# Fitting an antibody Fv to a Spo0E family protein

The surface the antibody covers is mostly helical, with leucine, isoleucine and methionine side chains lying among charged ones. It belongs to an aspartyl-phosphate phosphatase Spo0E family protein from Blautia producta.

Target sequence: MFPYAYRTQQEEEAERTRSVAMRDKELEIRIEDARQRLDRAITEKRGMQTIMALSQILDRLIEEHICINQNNAELVG

Starting Fv: VH: EVKLLESGPGLVQPSQTLSLTCTVSGFSLTFYDVSWVRQPPGKGLEWIAAIWSSGSTSYNSALKSRLSINRDTSKSQVFLKMNSLQTEDTAIYFCTRESTRKGFDYWGPGTMVTVSS VL: DIQMTQSPPSLSASLGDKVTITCQASQDIWFFLAWYQQKPGKAPRQLIRYASQRELGTPSRFSGSGSGRDFSFSISNVASEDIASYYCLQSSSGYTFGAGTKLEIK

Modelled complex:
Amino acid sequence: MFPYAYRTQQEEEAERTRSVAMRDKELEIRIEDARQRLDRAITEKRGMQTIMALSQILDRLIEEHICINQNNAELVG
Amino acid sequence: EVKLLESGPGLVQPSQTLSLTCTVSGFSLTFYDVSWVRQPPGKGLEWIAAIWSSGSTSYNSALKSRLSINRDTSKSQVFLKMNSLQTEDTAIYFCTRESTRKGFDYWGPGTMVTVSS
Amino acid sequence: DIQMTQSPPSLSASLGDKVTITCQASQDIWFFLAWYQQKPGKAPRQLIRYASQRELGTPSRFSGSGSGRDFSFSISNVASEDIASYYCLQSSSGYTFGAGTKLEIK
Repeated sequence: MFPYAYRTQQEEEAERTRSVAMRDKELEIRIEDARQRLDRAITEKRGMQTIMALSQILDRLIEEHICINQNNAELVG
Repeated sequence: EVKLLESGPGLVQPSQTLSLTCTVSGFSLTFYDVSWVRQPPGKGLEWIAAIWSSGSTSYNSALKSRLSINRDTSKSQVFLKMNSLQTEDTAIYFCTRESTRKGFDYWGPGTMVTVSS
Repeated sequence: DIQMTQSPPSLSASLGDKVTITCQASQDIWFFLAWYQQKPGKAPRQLIRYASQRELGTPSRFSGSGSGRDFSFSISNVASEDIASYYCLQSSSGYTFGAGTKLEIK
């Protein structure tokens, strides 16, 4: 069993920055997938309830992406 | 916080080319479409051009021959050029964003362009 | 190109009234229609997306309905802060604004 590693404040900040960068890239992929699903649903005329549900999913992902970028800027600054 | 800000020359002469810049923050140009919309004094809103998140472009058909829109995603900037200006092009020019046909949810404050001799 | 016919061009209402503005599209735009409020000297503010879905922060006294070619926008319990111009926007094929409706409070 490995004990909790000794980490400086700088090492903890670097790991937090890398974790934010990975989540940012994951969100970018999910946003593009959500956009493509919404575009397909519109083209296929899948109905207003489906379009609205997919739109809400996309909105939530974009809002999360904005929040991560704001938090990252505050950490750096 | 989502912001868009237009900048441009203010006063231009007829026959010259208008160059406008929209600087955006709080969102990526690769996820959102950006449009230019103008409003002559005391008149309604007129859509003039869009650049899609993909980089593709679209223009108001009545103005298309005089318009060019492009962007620099690394600088978060969208550029509009309009050739052969006339006094009828006098308007407030707004940049605004959209995603997936939801309508324009955030707008810049607009920049006034006056075309006069 | 899709044309949008917005009516009426102006409205005068008393406080507490319900008012209705209409937009008619020249062809089927399904539900790709938005409604905007613009106060003098300001940029437009989006109130409604997808014909009937209020944006976050839009008071519930604003409502939209319709699909296809015929759309309505209503303000119930009109208040003095509702003095503005109102526009519809179709986003089905390109973009077209309606001509606008000026609302005044008498």

All structures here are modelled, and every effect on binding comes from a calculation rather than an experiment. Numbering is sequential along each chain. Antibody residues are marked heavy or light, and the rest are the target's.

## Trial 1: heavy Lys102→Phe

The starting Fv has no reliable placement on the target, so this CDR-H3 lysine has no assignable partners. For the phenylalanine variant, predicted binding deteriorates. Its placement is also uncertain, so contacts cannot explain the loss.

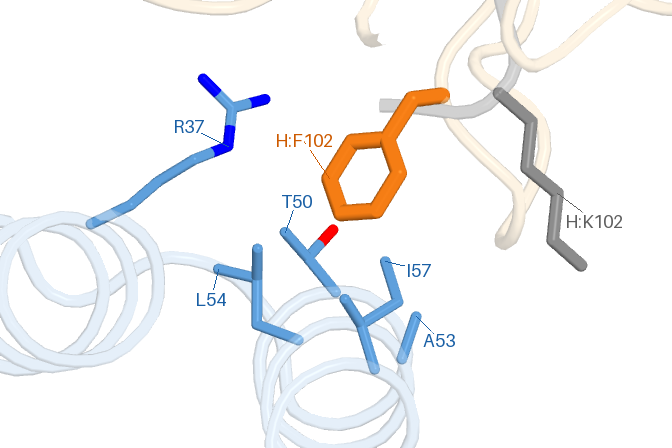
Heavy Lys102→Phe, with the old binder laid onto the new pose, the old side chain gray, the new one orange, and target Arg37, Leu54 and Ile57 blue. Only one of the repeated predictions is pictured each time, with dashes for its possible hydrogen bonds; the discussion ignores those that don't recur across predictions.

## Trial 2: heavy Ser99→Gly

This mutation removes a small polar side chain from CDR-H3. In our computational screen, it is predicted to leave binding about unchanged, and the complex remains ill defined.

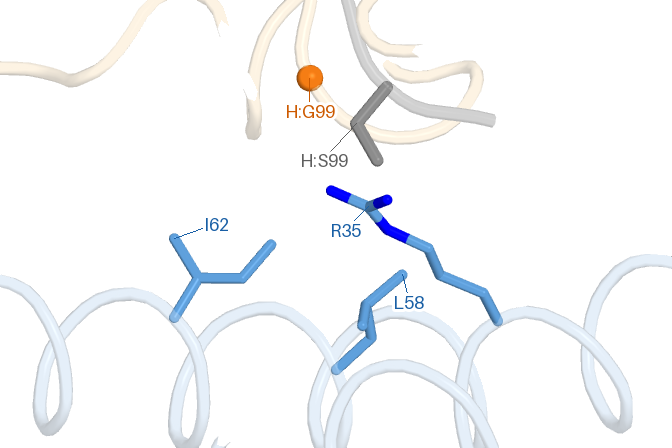
Heavy Ser99→Gly, with target Arg35, Leu58 and Ile62.

## Trial 3: heavy Phe31→Trp + heavy Ser53→Asp + heavy Lys102→Tyr

CDR-H1 gets a larger ring, CDR-H2 an acid, and CDR-H3 a ring in place of a positive charge. The predicted takeaway is that binding deteriorates. With no dependable structure, we cannot divide the blame.

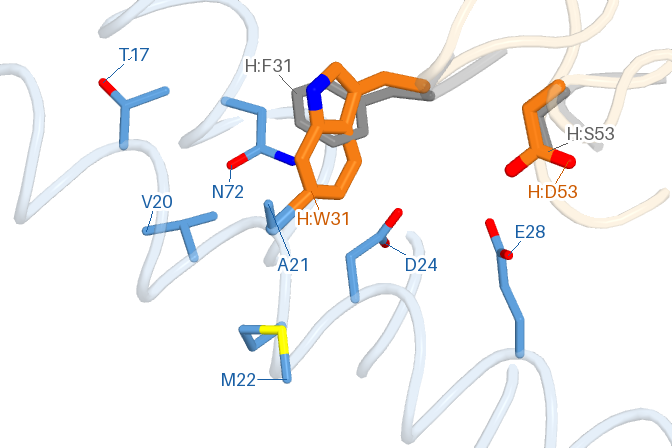
Heavy Phe31→Trp + heavy Ser53→Asp, with target Val20, Asp24 and Glu28.

## Trial 4: light Trp30→Glu

A bulky CDR-L1 indole gives way to a carboxylate. Relative to the best design so far, still the starting Fv, this is expected to bind about the same. Where it sits remains unclear.

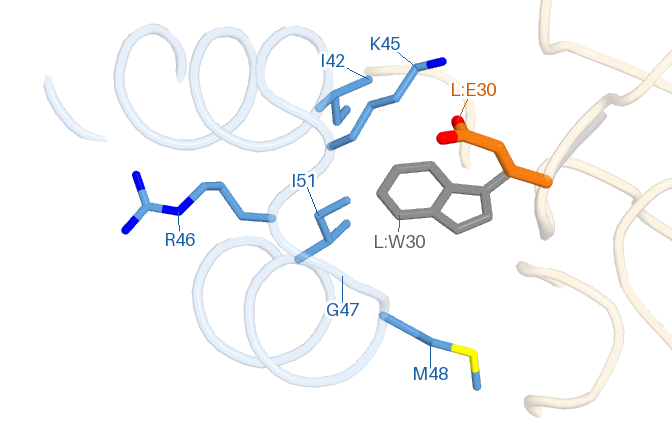
Light Trp30→Glu, with target Ile42, Lys45, Met48 and Ile51.

## Trial 5: light Gln53→Tyr

Assuming CDR-L2 trades this amide for a phenol, the modelled complex is about as stable as before. No trustworthy contacts emerge.

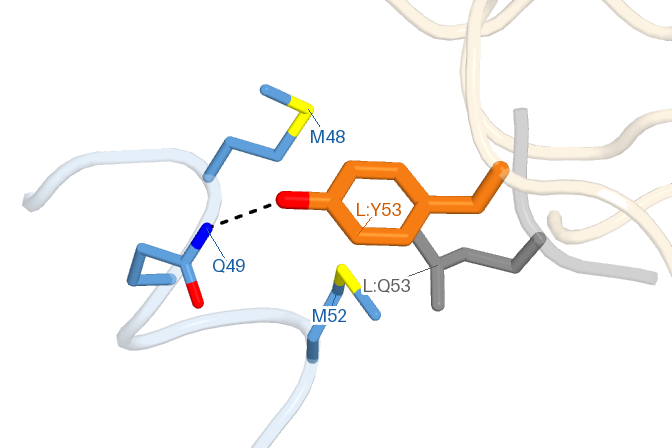
Light Gln53→Tyr, with target Met48, Gln49 and Met52.

## Trial 6: heavy Tyr32→Ile + heavy Lys102→Tyr + light Arg49→Lys

These mutations fall in CDR-H1, CDR-H3 and the light framework. For this variant, computed binding deteriorates, again without a settled orientation. Each variant with a ring at heavy 102 has lost ground, which suggests aromatics suit it poorly, though only phenylalanine is tested alone.

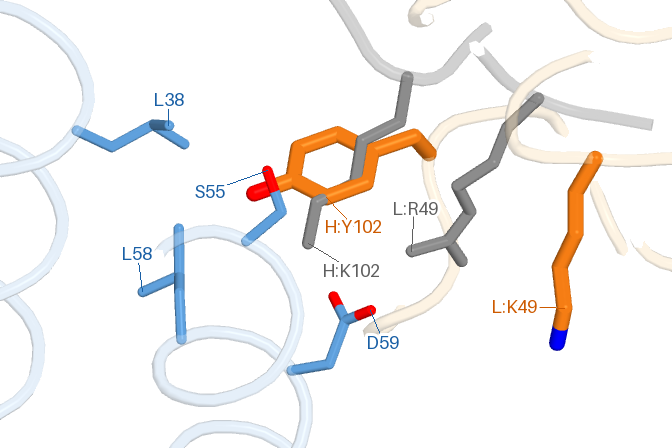
Heavy Lys102→Tyr + light Arg49→Lys, with target Leu38, Ser55, Leu58 and Asp59.

## Trial 7: heavy Phe31→Tyr

This adds a hydroxyl to a CDR-H1 ring. Our screen predicts essentially unchanged binding, with the docking still unresolved.

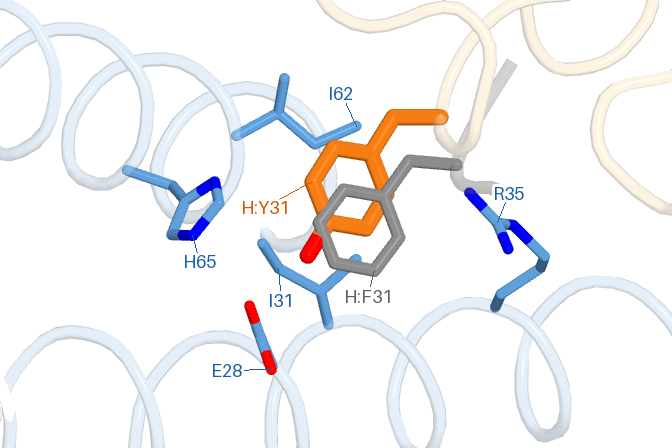
Heavy Phe31→Tyr, with target Ile31, Ile62 and His65.

## Trial 8: light Trp30→Phe

The CDR-L1 indole, whose partners are unknown, shrinks to a phenyl ring. Here the takeaway is that predicted binding improves greatly, and this becomes the best design so far.

The Fv now has a credible placement, with light Phe30 against Ile42, Gly47, Met48 and Ile51, where a target loop meets the helices. Glycine lets a ring approach the backbone, and the other residues offer nonpolar surface. Plausibly tryptophan is too large for this spot, while glutamate sheds the bulk but is too polar to benefit.

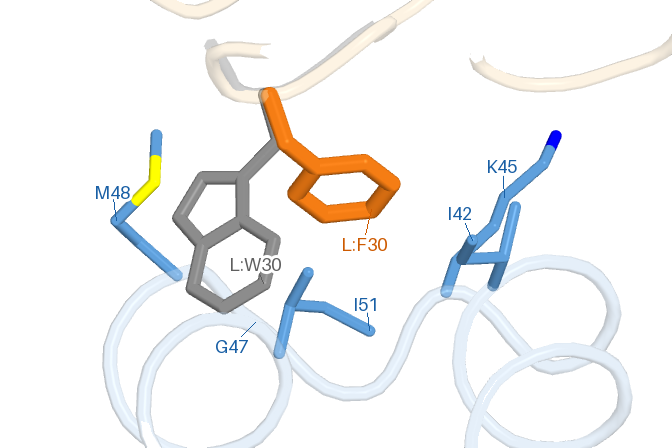
Light Trp30→Phe, with target Ile42, Gly47, Met48 and Ile51.

## Trial 9: heavy Asp33→Thr

This CDR-H1 aspartate only grazes Arg35. Relative to the best design so far, the threonine variant is predicted to bind far worse, and the defined pose is lost. So slight a contact hardly explains that. The carboxylate may attract Arg35 at a distance or help organize the antibody's own loops.

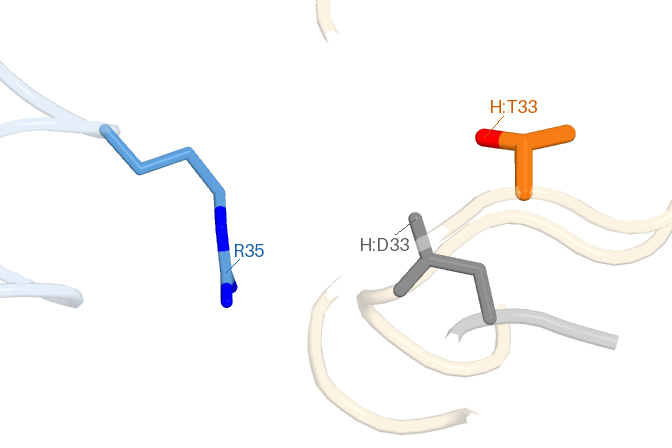
Heavy Asp33→Thr, with target Arg35.

## Trial 10: light Phe31→Glu

This CDR-L1 ring rests on Met48, Ile51 and Met52. If the Fv acquires glutamate here, the complex is expected to be much less stable. It can no longer be placed reliably, probably because burying a charge against nonpolar side chains costs hydration and returns little.

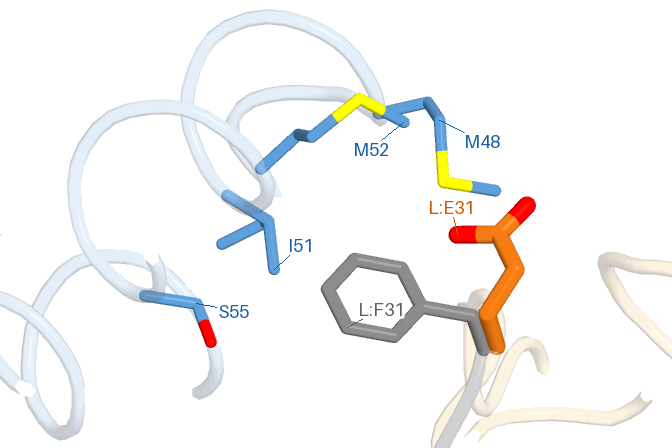
Light Phe31→Glu, with target Met48, Ile51 and Met52.

## Trial 11: heavy Ser99→Ile + heavy Thr100→Glu + heavy Lys102→Arg

In CDR-H3, heavy Ser99 brushes Ile62, heavy Thr100 hydrogen-bonds to Arg35 and leans on Leu58, and heavy Lys102 forms a salt bridge with Asp59. For the triple variant, predicted binding improves, and all three mutations are carried forward.

Heavy Ile99 now packs against Ile62. Heavy Glu100 makes a salt bridge with Arg35 while lying along that residue, Leu58 and Ile62, and heavy Arg102 pairs with both Asp59 and Glu63. Nearby, heavy Phe31 leaves Asn69 and gains Ile31 and Ile62, heavy Tyr32 loses Ile66, and heavy Ser53 loses its hydrogen bond to Arg35. Better charge pairing and fuller cover of Ile62 likely outweigh those losses, but no single mutation can take the credit.

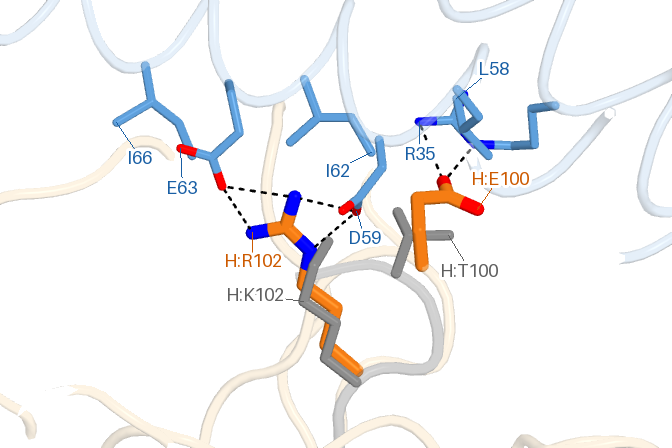
Heavy Thr100→Glu + heavy Lys102→Arg, with target Arg35, Asp59, Ile62 and Glu63.

## Trial 12: heavy Phe31→Tyr

The hydroxyl is added again, now to a ring that contacts Ile31, Ile62 and His65. In our screen, it is predicted to weaken binding sharply, leaving no dependable pose. A packed ring may have no room for a polar tip. The same mutation was neutral in trial 7, perhaps because there was no settled interface to disturb.

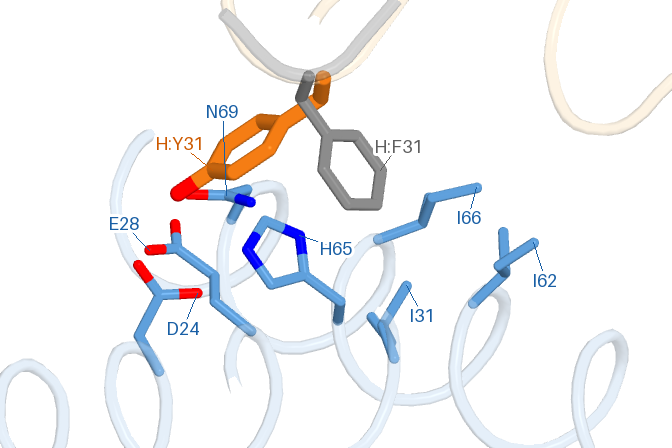
Heavy Phe31→Tyr, with target Ile31, Ile62, His65 and Ile66.

## Trial 13: heavy Arg102→Pro

This arginine bridges Asp59 and Glu63. The takeaway for proline is that computed binding deteriorates severely, and the placement becomes uncertain. Proline cannot pair with either acid, and its constrained backbone may also distort CDR-H3.

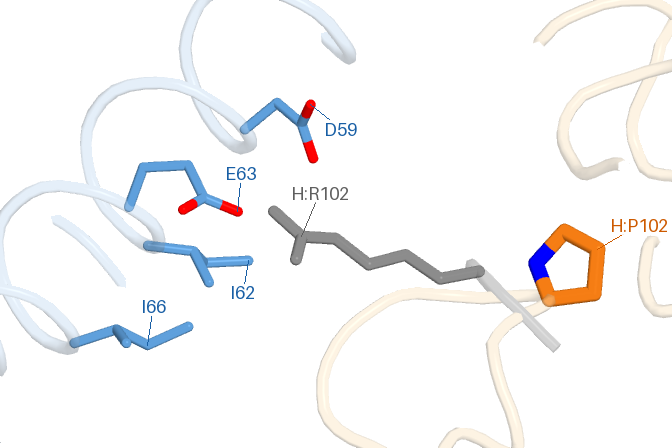
Heavy Arg102→Pro, with target Asp59 and Glu63.

## Trial 14: heavy Ile99→Ala + heavy Arg102→His + light Tyr50→Gln

Heavy Ile99 covers Ile62, heavy Arg102 engages Asp59 and Glu63, and light Tyr50 in CDR-L2 skims Ser55 and Asp59. Relative to the best design so far, the variant is predicted to bind far worse, with no clear docking. Alanine offers less nonpolar surface, and histidine is shorter than arginine and mostly neutral. Either could matter, as could losing the tyrosine.

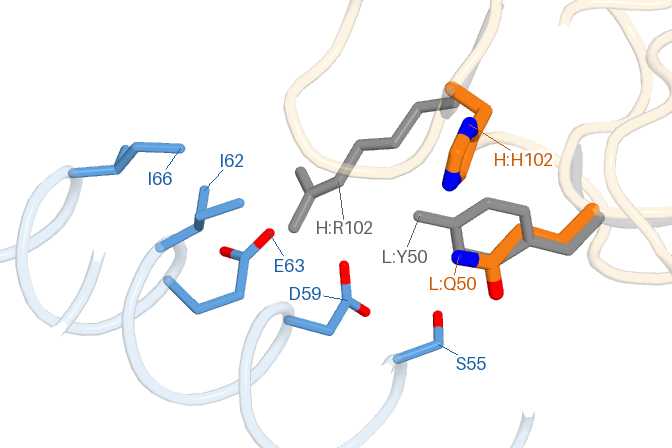
Heavy Arg102→His + light Tyr50→Gln, with target Ser55, Asp59 and Glu63.

## Trial 15: light Phe31→Trp

This ring now lies across Met48, Ile51, Met52 and Ser55. Assuming it grows to an indole, the modelled complex is far less stable and loses its defined arrangement. Since glutamate also does badly here, the site seems to select for size as well as hydrophobicity.

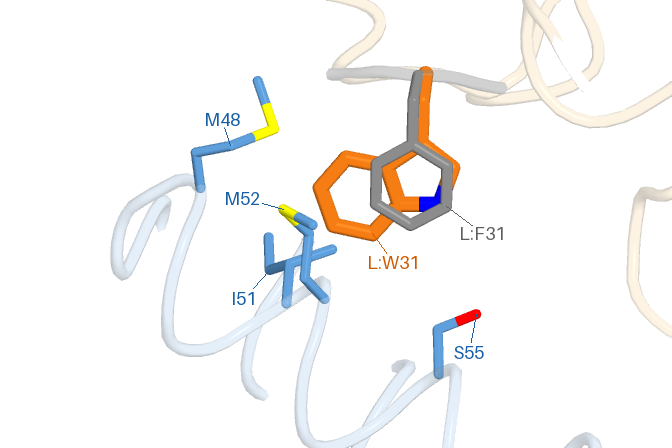
Light Phe31→Trp, with target Met48, Ile51, Met52 and Ser55.

## Trial 16: light Ser92→Thr

This CDR-L3 serine makes glancing contact with Ile42. For the threonine variant, predicted binding improves, and the mutation is kept. Threonine itself still only just reaches Ile42, but light Phe32 gains packing against Leu38. The benefit may therefore be indirect, with the added methyl nudging CDR-L1 into a better fit.

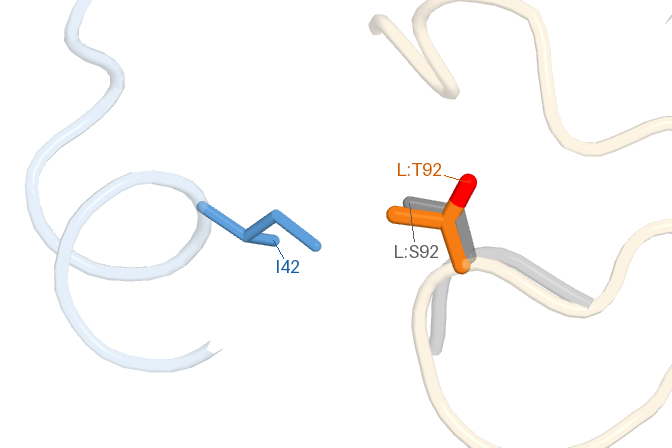
Light Ser92→Thr, with target Ile42.

## Trial 17: heavy Arg101→His

This CDR-H3 arginine forms a salt bridge with Asp39 and lies against Ile42. Our screen predicts that histidine weakens binding greatly, and no convincing pose remains. It probably lacks the reach and charge to serve both partners.

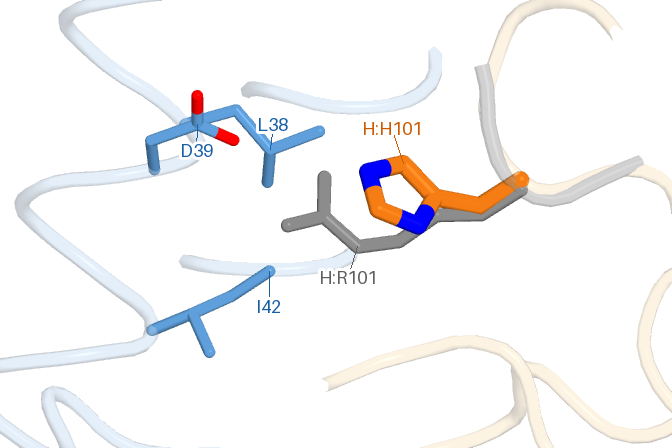
Heavy Arg101→His, with target Leu38, Asp39 and Ile42.

## Trial 18: heavy Phe31→Arg + heavy Glu100→Thr + light Phe30→Asn

Heavy Phe31 sits on Ile31, Ile62 and His65, heavy Glu100 pairs with Arg35 and touches Leu58 and Ile62, and light Phe30 covers Ile42, Gly47, Met48 and Ile51. The predicted takeaway is a steep loss of binding, with the Fv's position unresolved. Putting polar groups on two largely nonpolar patches while removing a salt bridge is a likely cause, though the effects cannot be separated.

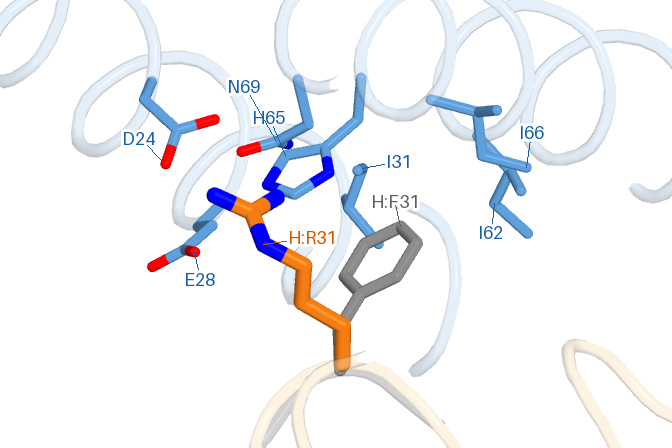
Heavy Phe31→Arg, with target Ile31, Ile62 and His65.

## The overall best design

The best design is that of trial 16, carrying heavy Ser99→Ile + heavy Thr100→Glu + heavy Lys102→Arg + light Trp30→Phe + light Ser92→Thr. It is predicted to bind far better than the starting Fv, although confidence in its modelled interface is only moderate.

Final Fv: VH: EVKLLESGPGLVQPSQTLSLTCTVSGFSLTFYDVSWVRQPPGKGLEWIAAIWSSGSTSYNSALKSRLSINRDTSKSQVFLKMNSLQTEDTAIYFCTREIERRGFDYWGPGTMVTVSS VL: DIQMTQSPPSLSASLGDKVTITCQASQDIFFFLAWYQQKPGKAPRQLIRYASQRELGTPSRFSGSGSGRDFSFSISNVASEDIASYYCLQSTSGYTFGAGTKLEIK

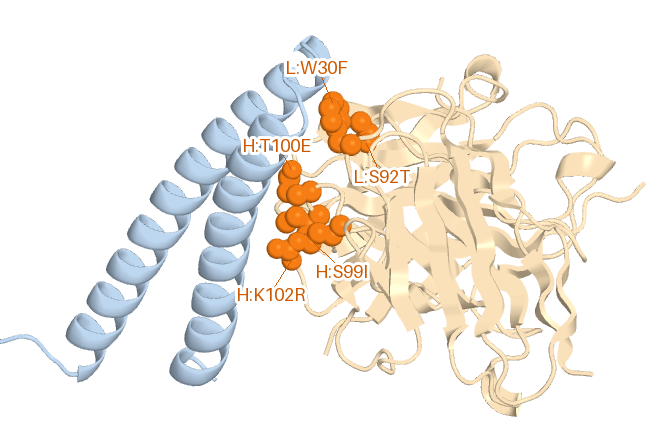
The whole final complex, with the target pale blue, the Fv pale orange and the side chains that differ from the start as orange spheres.

## What this target wants from a binder

The predictions favor phenyl rings on the nonpolar patches. Light Phe30, Phe31 and Phe32 cover the surface formed by Leu38, Ile42, Met48, Ile51 and Met52, apparently helped by threonine at light 92. Heavy Phe31 and the aliphatic heavy Ile99 cover the region around Ile62.

In CDR-H3 they favor long side chains of complementary charge: heavy Glu100 for Arg35, heavy Arg101 for Asp39, and heavy Arg102 for Asp59 and Glu63. Heavy Asp33 is worth keeping despite its marginal contact.

They argue against tryptophan or glutamate at light 30 and 31, tyrosine at heavy 31 once that ring is packed, histidine at heavy 101, and proline or aromatic rings at heavy 102. On this surface, a bigger ring is not predicted to be a better one.